Designing a minibinder for cytochrome c

The target is cytochrome c from Phaeovulum sp.

Target sequence: MLFAACFTALSATTVVAAPGGSAATAWFTEAQADQGQRTFVANCVACHGTSMYSIFRRYATAERYFNFISGSMPKHLPGSLPEPEYLGIVAFMLRTTGFPAGETALTSERVLLRQIHPADGLAK

Starting binder: MLSEEEYKEIMKSLEKRLSDVLEAMAKGTADLKKYPSKGNKSAAEYVRNVLLAMKLLEEIYKRDR

The two are predicted to dock like this:
């Protein structure tokens, strides 16, 4: 009896996800996105309607979007919302563009936000 | 989840914004200039968007029920 155990080293040519793992990773919780939707309706829609969805997708990273809205919006009272409200808006925008929700909350950590690329969203 | 208290508070704020802009439109005053927005070119567009915000908030409230 000859048994050749071919130890297949799975040289996984794992398709290494692009840096950031952007659309394959759950960056936010449903609770954050739900709160962000309420924040968006209460504070943003009067000035932007729903045009913000397409604008969000044009940002290179979620970091750039977060920095812009948290520093510059709402225009008449820049930076007036608590940080969790701005993070909620980002989470809501990510959900709207087709990013999955998960168990880990989105934070303002720059290295993390820099990995998230709005254009990677799977929205139909 | 949107509480009834939170819903009423946000809706009251939106109703005040609507009332203020409609009053400014009726008076034809310089107060219209305090409704600036990159996406809004007129007080009428601002009114439309406030009404949209009210509609969306109501939809969230009903969905959560």
């Amino acid at each position: 009896m000859l048994f050749a155990a071919c130890f297949t080293a799975l040289s996984a040519t794992t398709v290494v996800a692009a840096p950031g793992g952007s659309a394959a990773t759950a960056w936010f919780t449903e609770a954050q996105a739900d709160q962000g939707q309420r924040t968006f309706v209460a504070n943003c829609v009067a000035c932007h309607g729903t045009s913000m969805y397409s604008i969000f997708r044009r940002y290179a990273t979620a970091e750039r979007y977060f920095n812009f809205i948290s520093g510059s919006m709402p225009k008449h009272l820049p930076g007036s919302l608590p940080e969790p409200e701005y993070l909620g808006i980002v989470a809501f925008m990510l959900r709207t563009t087709g990013f999955p929700a998960g168990e880990t909350a989105l934070t303002s950590e720059r290295v993390l936000l820099r990995q998230i690329h709005p254009a990677d969203g799977l929205a139909k | 989840m949107l509480s009834e208290e939170e819903y009423k508070e946000i809706m009251k704020s939106l109703e005040k914004r609507l009332s203020d802009v409609l009053e400014a439109m009726a008076k034809g005053t310089a107060d219209l200039k305090k409704y600036p927005s990159k996406g809004n070119k007129s007080a009428a567009e601002y009114v439309r968007n406030v009404l949209l915000a009210m509609k969306l908030l109501e939809e969230i409230y009903k969905r959560d029920r």

Every structure and binding effect described here is computed, not measured.

1. Should I prioritize Glu45 to Gly with Ile60 to Gln when choosing which binders to make? Prediction: No, deprioritize the pair; binding falls. In the starting design, our first reference, Ile60 on the binder's second helix rests against target Gln37, while Glu45 has no lasting target contact. The variant cannot be placed reliably on the target, so contacts cannot tell us which mutation is responsible.

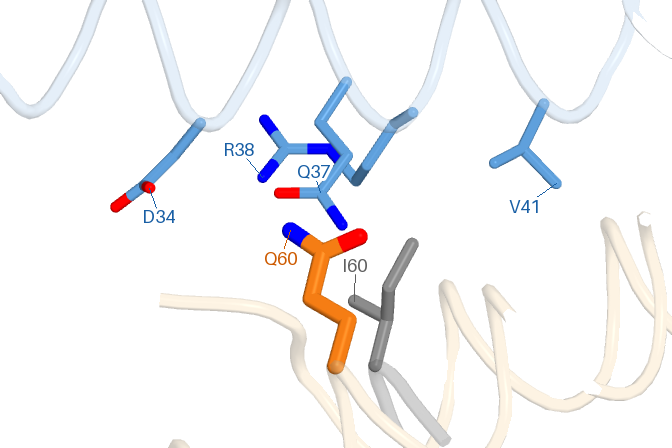
Binder Ile60 to Gln near target Asp34, Gln37, Arg38 and Val41, with the old side chain gray, the new one orange and the target blue. Dashes in these pictures mark polar contacts in a single prediction; some don't hold up in repeat predictions, and the text doesn't count them.

2. True or false: with Gly39 to Trp, Asn40 to Pro and Ala53 to Gly, the binder no longer binds as well as the reference. Prediction: False; it binds about as well. In the binder's loop, Trp39 reaches target His48, Ser51 and Ile55, while Pro40 stays against target Cys47 but lacks asparagine's hydrogen bond to the Ala46 backbone. On the second helix, Gly53 only grazes target Val45, which alanine pressed against. Gains and losses may cancel, and the reference stays.

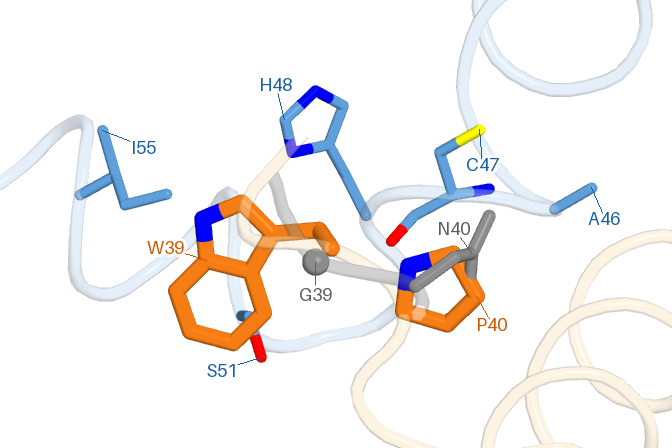
Binder Gly39 to Trp and Asn40 to Pro beside target Ala46, Cys47, His48, Ser51 and Ile55.

3. Is Ala53 to Gly with Ile60 to Gln a neutral change for binding? Prediction: No, it's beneficial, and this variant becomes the reference. Unlike isoleucine, Gln60 can hydrogen-bond, and does so with target Gln37 and the Asp34 backbone while lying against Arg38. Binder Asn49 and Leu52 now meet target Gly49, and the binder's Leu56 backbone bonds to Gln37. Those three additions also appear in variant 2, suggesting that the small Gly53 lets the helix settle closer. Neither mutation earns the credit alone.

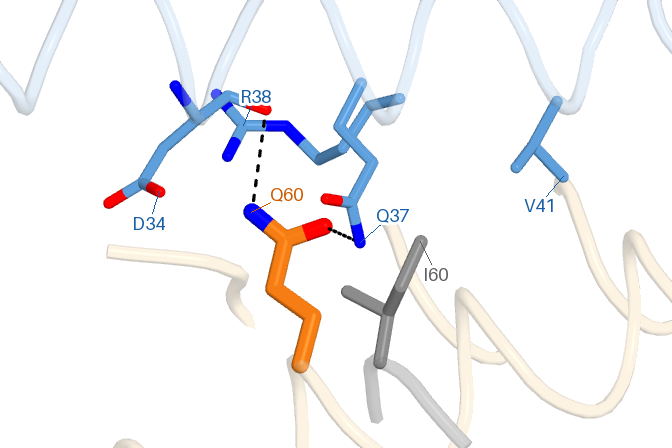
Binder Ile60 to Gln among target Asp34, Gln37, Arg38 and Val41.

4. Should I prioritize Leu2 to Phe with Arg63 to Leu? Prediction: No particular reason; binding is essentially unchanged. Near the binder's N-terminus, Phe2 leans on target Arg38 as leucine does. On the second helix, Leu63 gives up arginine's salt bridge with target Asp34 but also removes a positive charge near target Arg95, perhaps an even trade. Neither mutation is kept.

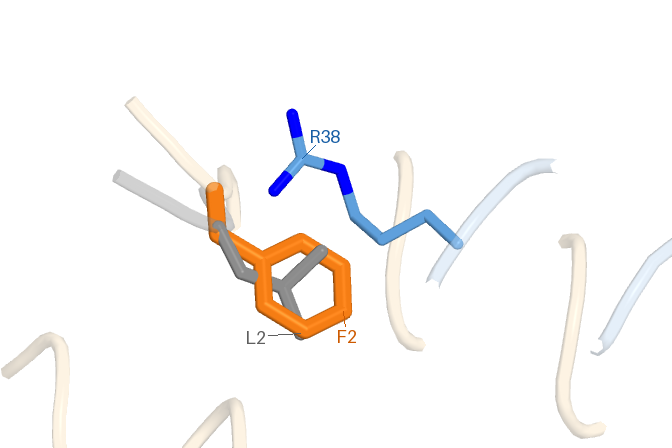
Binder Leu2 to Phe next to target Arg38.

5. True or false: with Glu6 to Gln and Gln60 to Val, the binder no longer matches the reference. Prediction: True, it binds less well. Glu6, on the binder's first helix, forms a salt bridge with target Arg38, whereas uncharged Gln6 makes no lasting contact. Val60 touches target Asp34, Gln37 and Arg38, but its side chain cannot hydrogen-bond. Either loss could matter on so polar a patch.

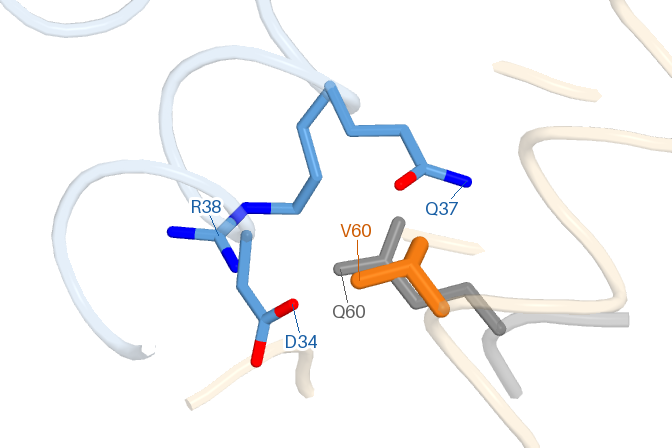
Binder Gln60 to Val beside target Asp34, Gln37 and Arg38.

6. Is Asn40 to Lys with Leu52 to Met neutral? Prediction: Yes, roughly neutral, so the reference stands. Binder Lys40 loses asparagine's contacts with target Ala46 and Cys47. On the second helix, Met52 keeps leucine's contact with target Gly49 and exchanges Val45 for Thr50. A flexible hydrophobic side chain seems an acceptable substitute there.

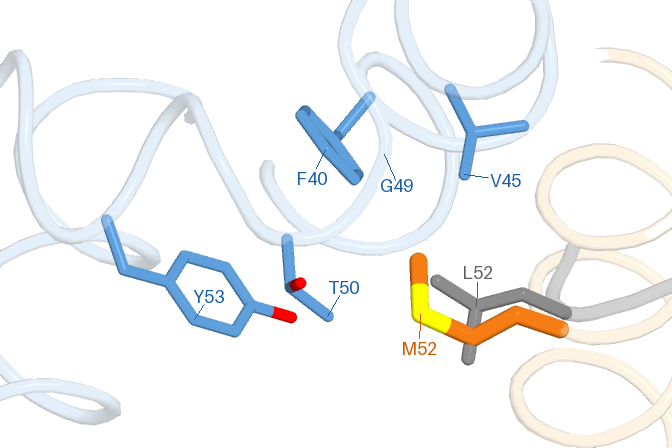
Binder Leu52 to Met near target Phe40, Val45, Gly49, Thr50 and Tyr53.

7. Should I prioritize Ile10 to His with Lys38 to Asn? Prediction: No, deprioritize them; binding falls sharply. In the reference, Ile10 on the first helix covers target Ala42, while the loop's Lys38 merely brushes target Cys47 and Lys75. No dependable binding arrangement emerges for the variant. A polar ring may suit alanine's methyl group poorly, though the two mutations cannot be separated.

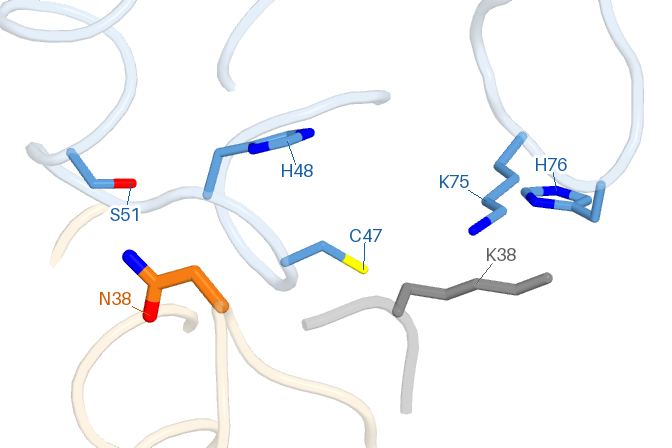
Binder Lys38 to Asn, overlaid on the reference pose, near target Cys47, His48, Ser51, Lys75 and His76.

8. True or false: with Lys38 to Pro, Gly39 to Trp and Asn40 to Pro, the binder no longer binds as well as the reference. Prediction: False; it binds better now, and all three mutations carry forward. Binder Trp39 reaches target Ser51 and Ile55, where glycine offers nothing. Pro40 lies against target Cys47 without the old hydrogen bond, and Pro38 makes no lasting contact. The prolines may stiffen the loop around the tryptophan. Variant 2 shares Trp39 and Pro40 without a gain, but lacks both Pro38 and Gln60.

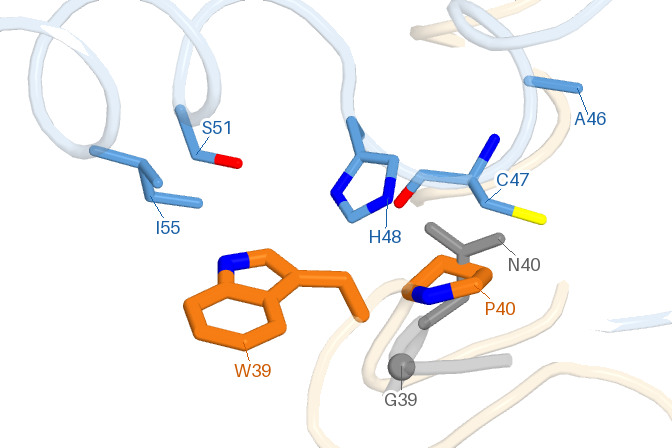
Binder Gly39 to Trp and Asn40 to Pro with target Ala46, Cys47, His48, Ser51 and Ile55.

9. Is Glu6 to Asp with Asn49 to Leu neutral? Prediction: No, it's strongly detrimental. In the reference, Asn49 on the second helix hydrogen-bonds to the target's Ala46 backbone and touches Gly49. Leucine's side chain cannot make that bond, and the shorter Asp6 might struggle to reach target Arg38. These remain inferences, since the variant's position on the target is uncertain.

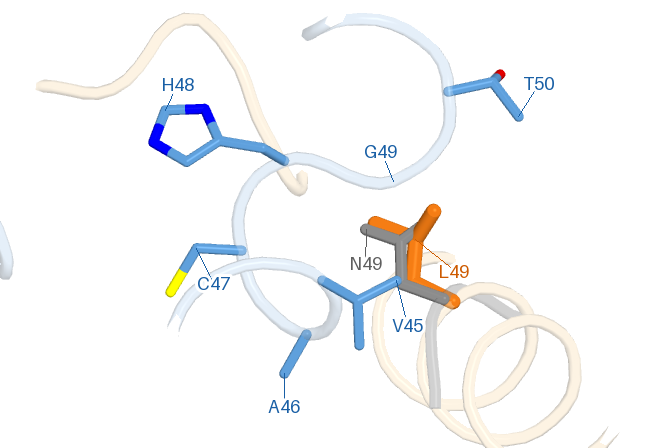
Binder Asn49 to Leu, overlaid on the reference pose, beside target Val45 through Thr50.

10. Should I prioritize Pro36 to Arg with Tyr46 to Trp? Prediction: No, deprioritize them; binding drops. Pro36 in the binder's loop sits against target Cys47, a contact Arg36 loses. On the second helix, Trp46 keeps tyrosine's contact with target Ala46 and adds Cys47. The loop may suffer without its rigid proline, or the larger ring may fit less comfortably.

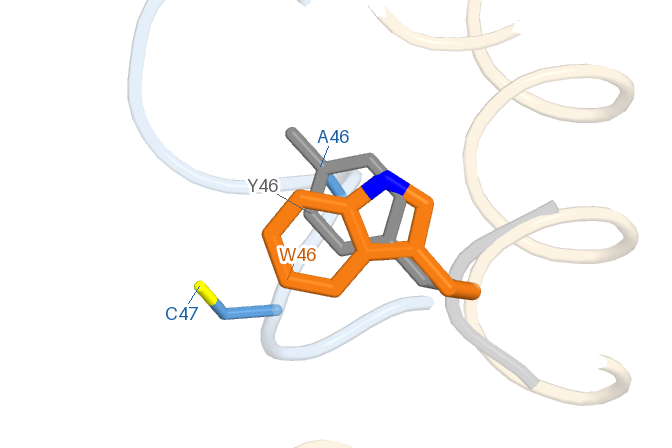
Binder Tyr46 to Trp beside target Ala46 and Cys47.

11. True or false: with Pro40 to Arg, Asn49 to Lys and Leu56 to His, the binder no longer matches the reference. Prediction: True, it binds far less well. Three contacting residues change together: Pro40 at target Cys47, Asn49 at Ala46 and Gly49, and Leu56 at Val41. The variant yields no trustworthy complex. Lysine may be too long for asparagine's place, and histidine too polar to cover a valine.

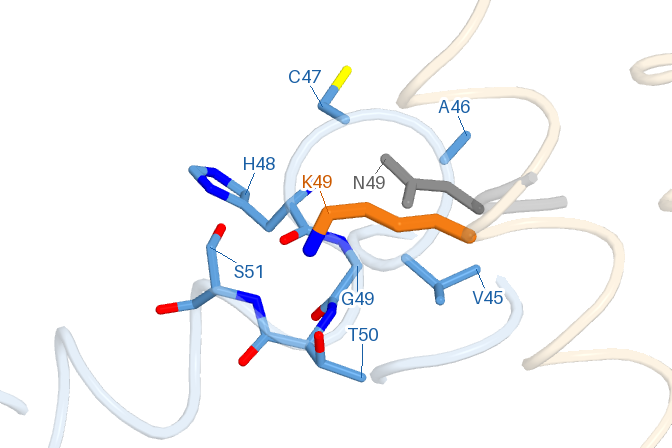
Binder Asn49 to Lys, overlaid on the reference pose, near target Val45 through Ser51.

12. Is Ile10 to Gln with Pro40 to Leu neutral? Prediction: No, it's severely detrimental. The mutations replace the residues touching target Ala42 and Cys47, and the resulting placement is too uncertain to interpret. As in variant 7, a polar residue at binder position 10 accompanies a large loss, suggesting a need for hydrophobic packing, though the loop changes both times too.

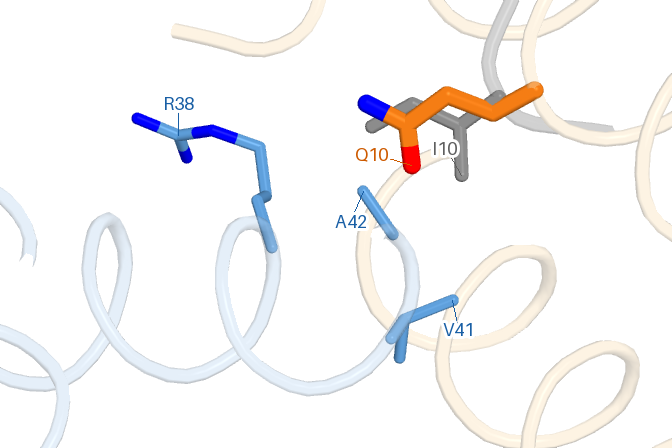
Binder Ile10 to Gln near target Arg38, Val41 and Ala42.

13. Should I prioritize Tyr46 to Phe with Arg63 to Leu? Prediction: No, deprioritize them; binding weakens. Binder Phe46 meets target Ala46 just as tyrosine does, while Leu63 again forfeits the salt bridge to target Asp34. Since Leu63 is tolerated in variant 4, tyrosine's hydroxyl may matter, but the contacts show no role for it.

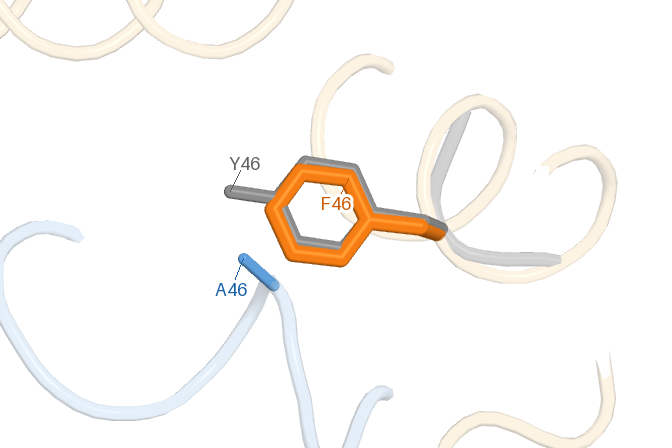
Binder Tyr46 to Phe against target Ala46.

14. True or false: with Leu14 to Tyr and Gly53 to Ala, the binder no longer binds as well as the reference. Prediction: True, it binds much less well. In the reference, Leu14 on the first helix touches target Val41, and Gly53 skims Val41 and Val45. Enlarging both may crowd these valines, although the variant gives no reliable structure to check. The starting design accommodates Ala53, so bulky tyrosine is the likelier suspect.

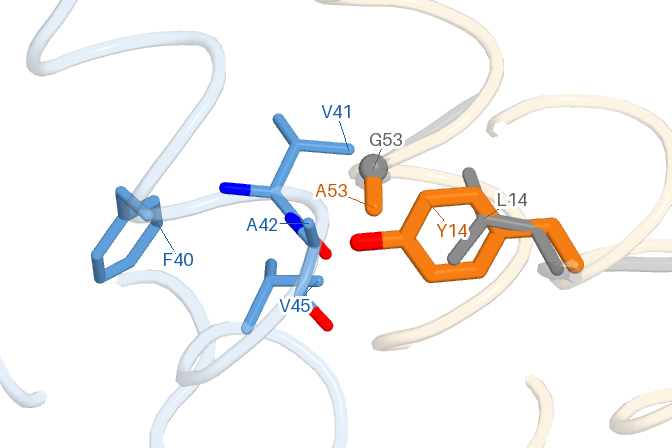
Binder Leu14 to Tyr and Gly53 to Ala, overlaid on the reference pose, near target Phe40, Val41, Ala42 and Val45.

15. Is Leu2 to Gln with Leu32 to Pro neutral? Prediction: No, it's beneficial, and this becomes the reference. Binder Gln2 leans on target Arg38 as leucine does, and loop position 32 has no lasting target contact either way. Elsewhere, binder Gln60 gains a hydrogen bond to Arg38 and packing against Asp34, while Trp39 leaves target Ile55. The mutated residues' own contacts do not explain the gain.

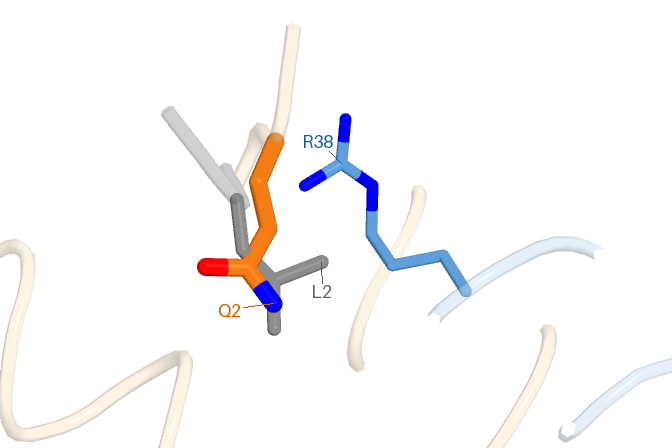
Binder Leu2 to Gln beside target Arg38.

16. Should I prioritize Gln2 to Leu, Pro40 to Ala and Gln60 to Val? Prediction: No, deprioritize them; binding falls steeply. Binder Leu2 still touches target Arg38, but Ala40 loses target Cys47. Val60 stays against target Asp34 and Arg38 without glutamine's hydrogen bonds, and binder Glu6 loses its salt bridge. As in variant 5, weakened polar contacts around Arg38 are a plausible cause.

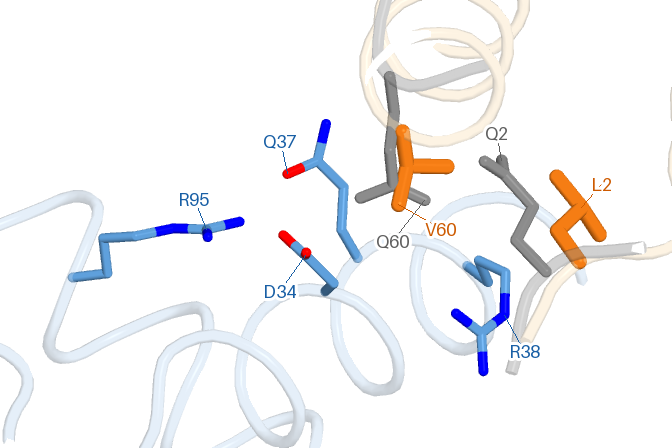
Binder Gln60 to Val and Gln2 to Leu with target Asp34, Gln37, Arg38 and Arg95.

The best design is variant 15, predicted to bind far better than the start, with a confidently modelled interface. It carries the new residues Gln2, Pro32, Pro38, Trp39, Pro40, Gly53 and Gln60.

Final binder: MQSEEEYKEIMKSLEKRLSDVLEAMAKGTADPKKYPSPWPKSAAEYVRNVLLGMKLLEEQYKRDR

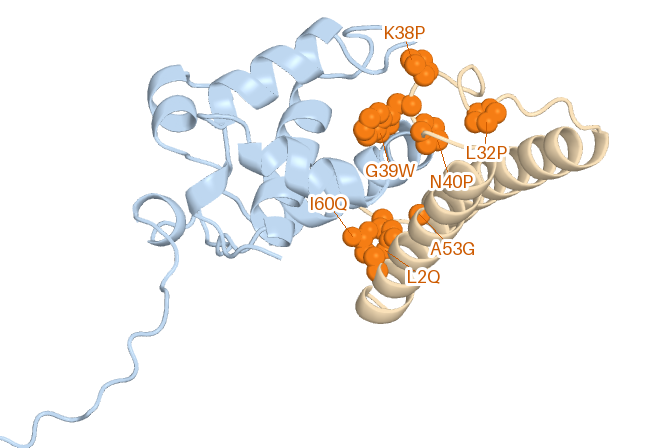
The final complex, with the target pale blue, the binder pale orange and side chains that differ from the start as orange spheres.

What does this target want from a binder? At its polar patch of Asp34, Gln37 and Arg38, the predictions favor a glutamate at binder position 6 and a hydrogen-bonding glutamine at 60, with more freedom at 63. Over target Val41, Ala42 and Val45, they favor aliphatic side chains at binder positions 10, 14, 52 and 56, with glycine at 53. Around target Ala46, Cys47 and His48, they favor binder Tyr46, a compact hydrogen-bonding Asn49, and a proline-rich loop presenting Trp39.

They argue against polar residues at binder positions 10 and 56, extra bulk at 14, leucine or lysine at 49, valine at 60, and shortening or neutralizing Glu6. Every variant combines mutations, so each single-position preference remains an inference.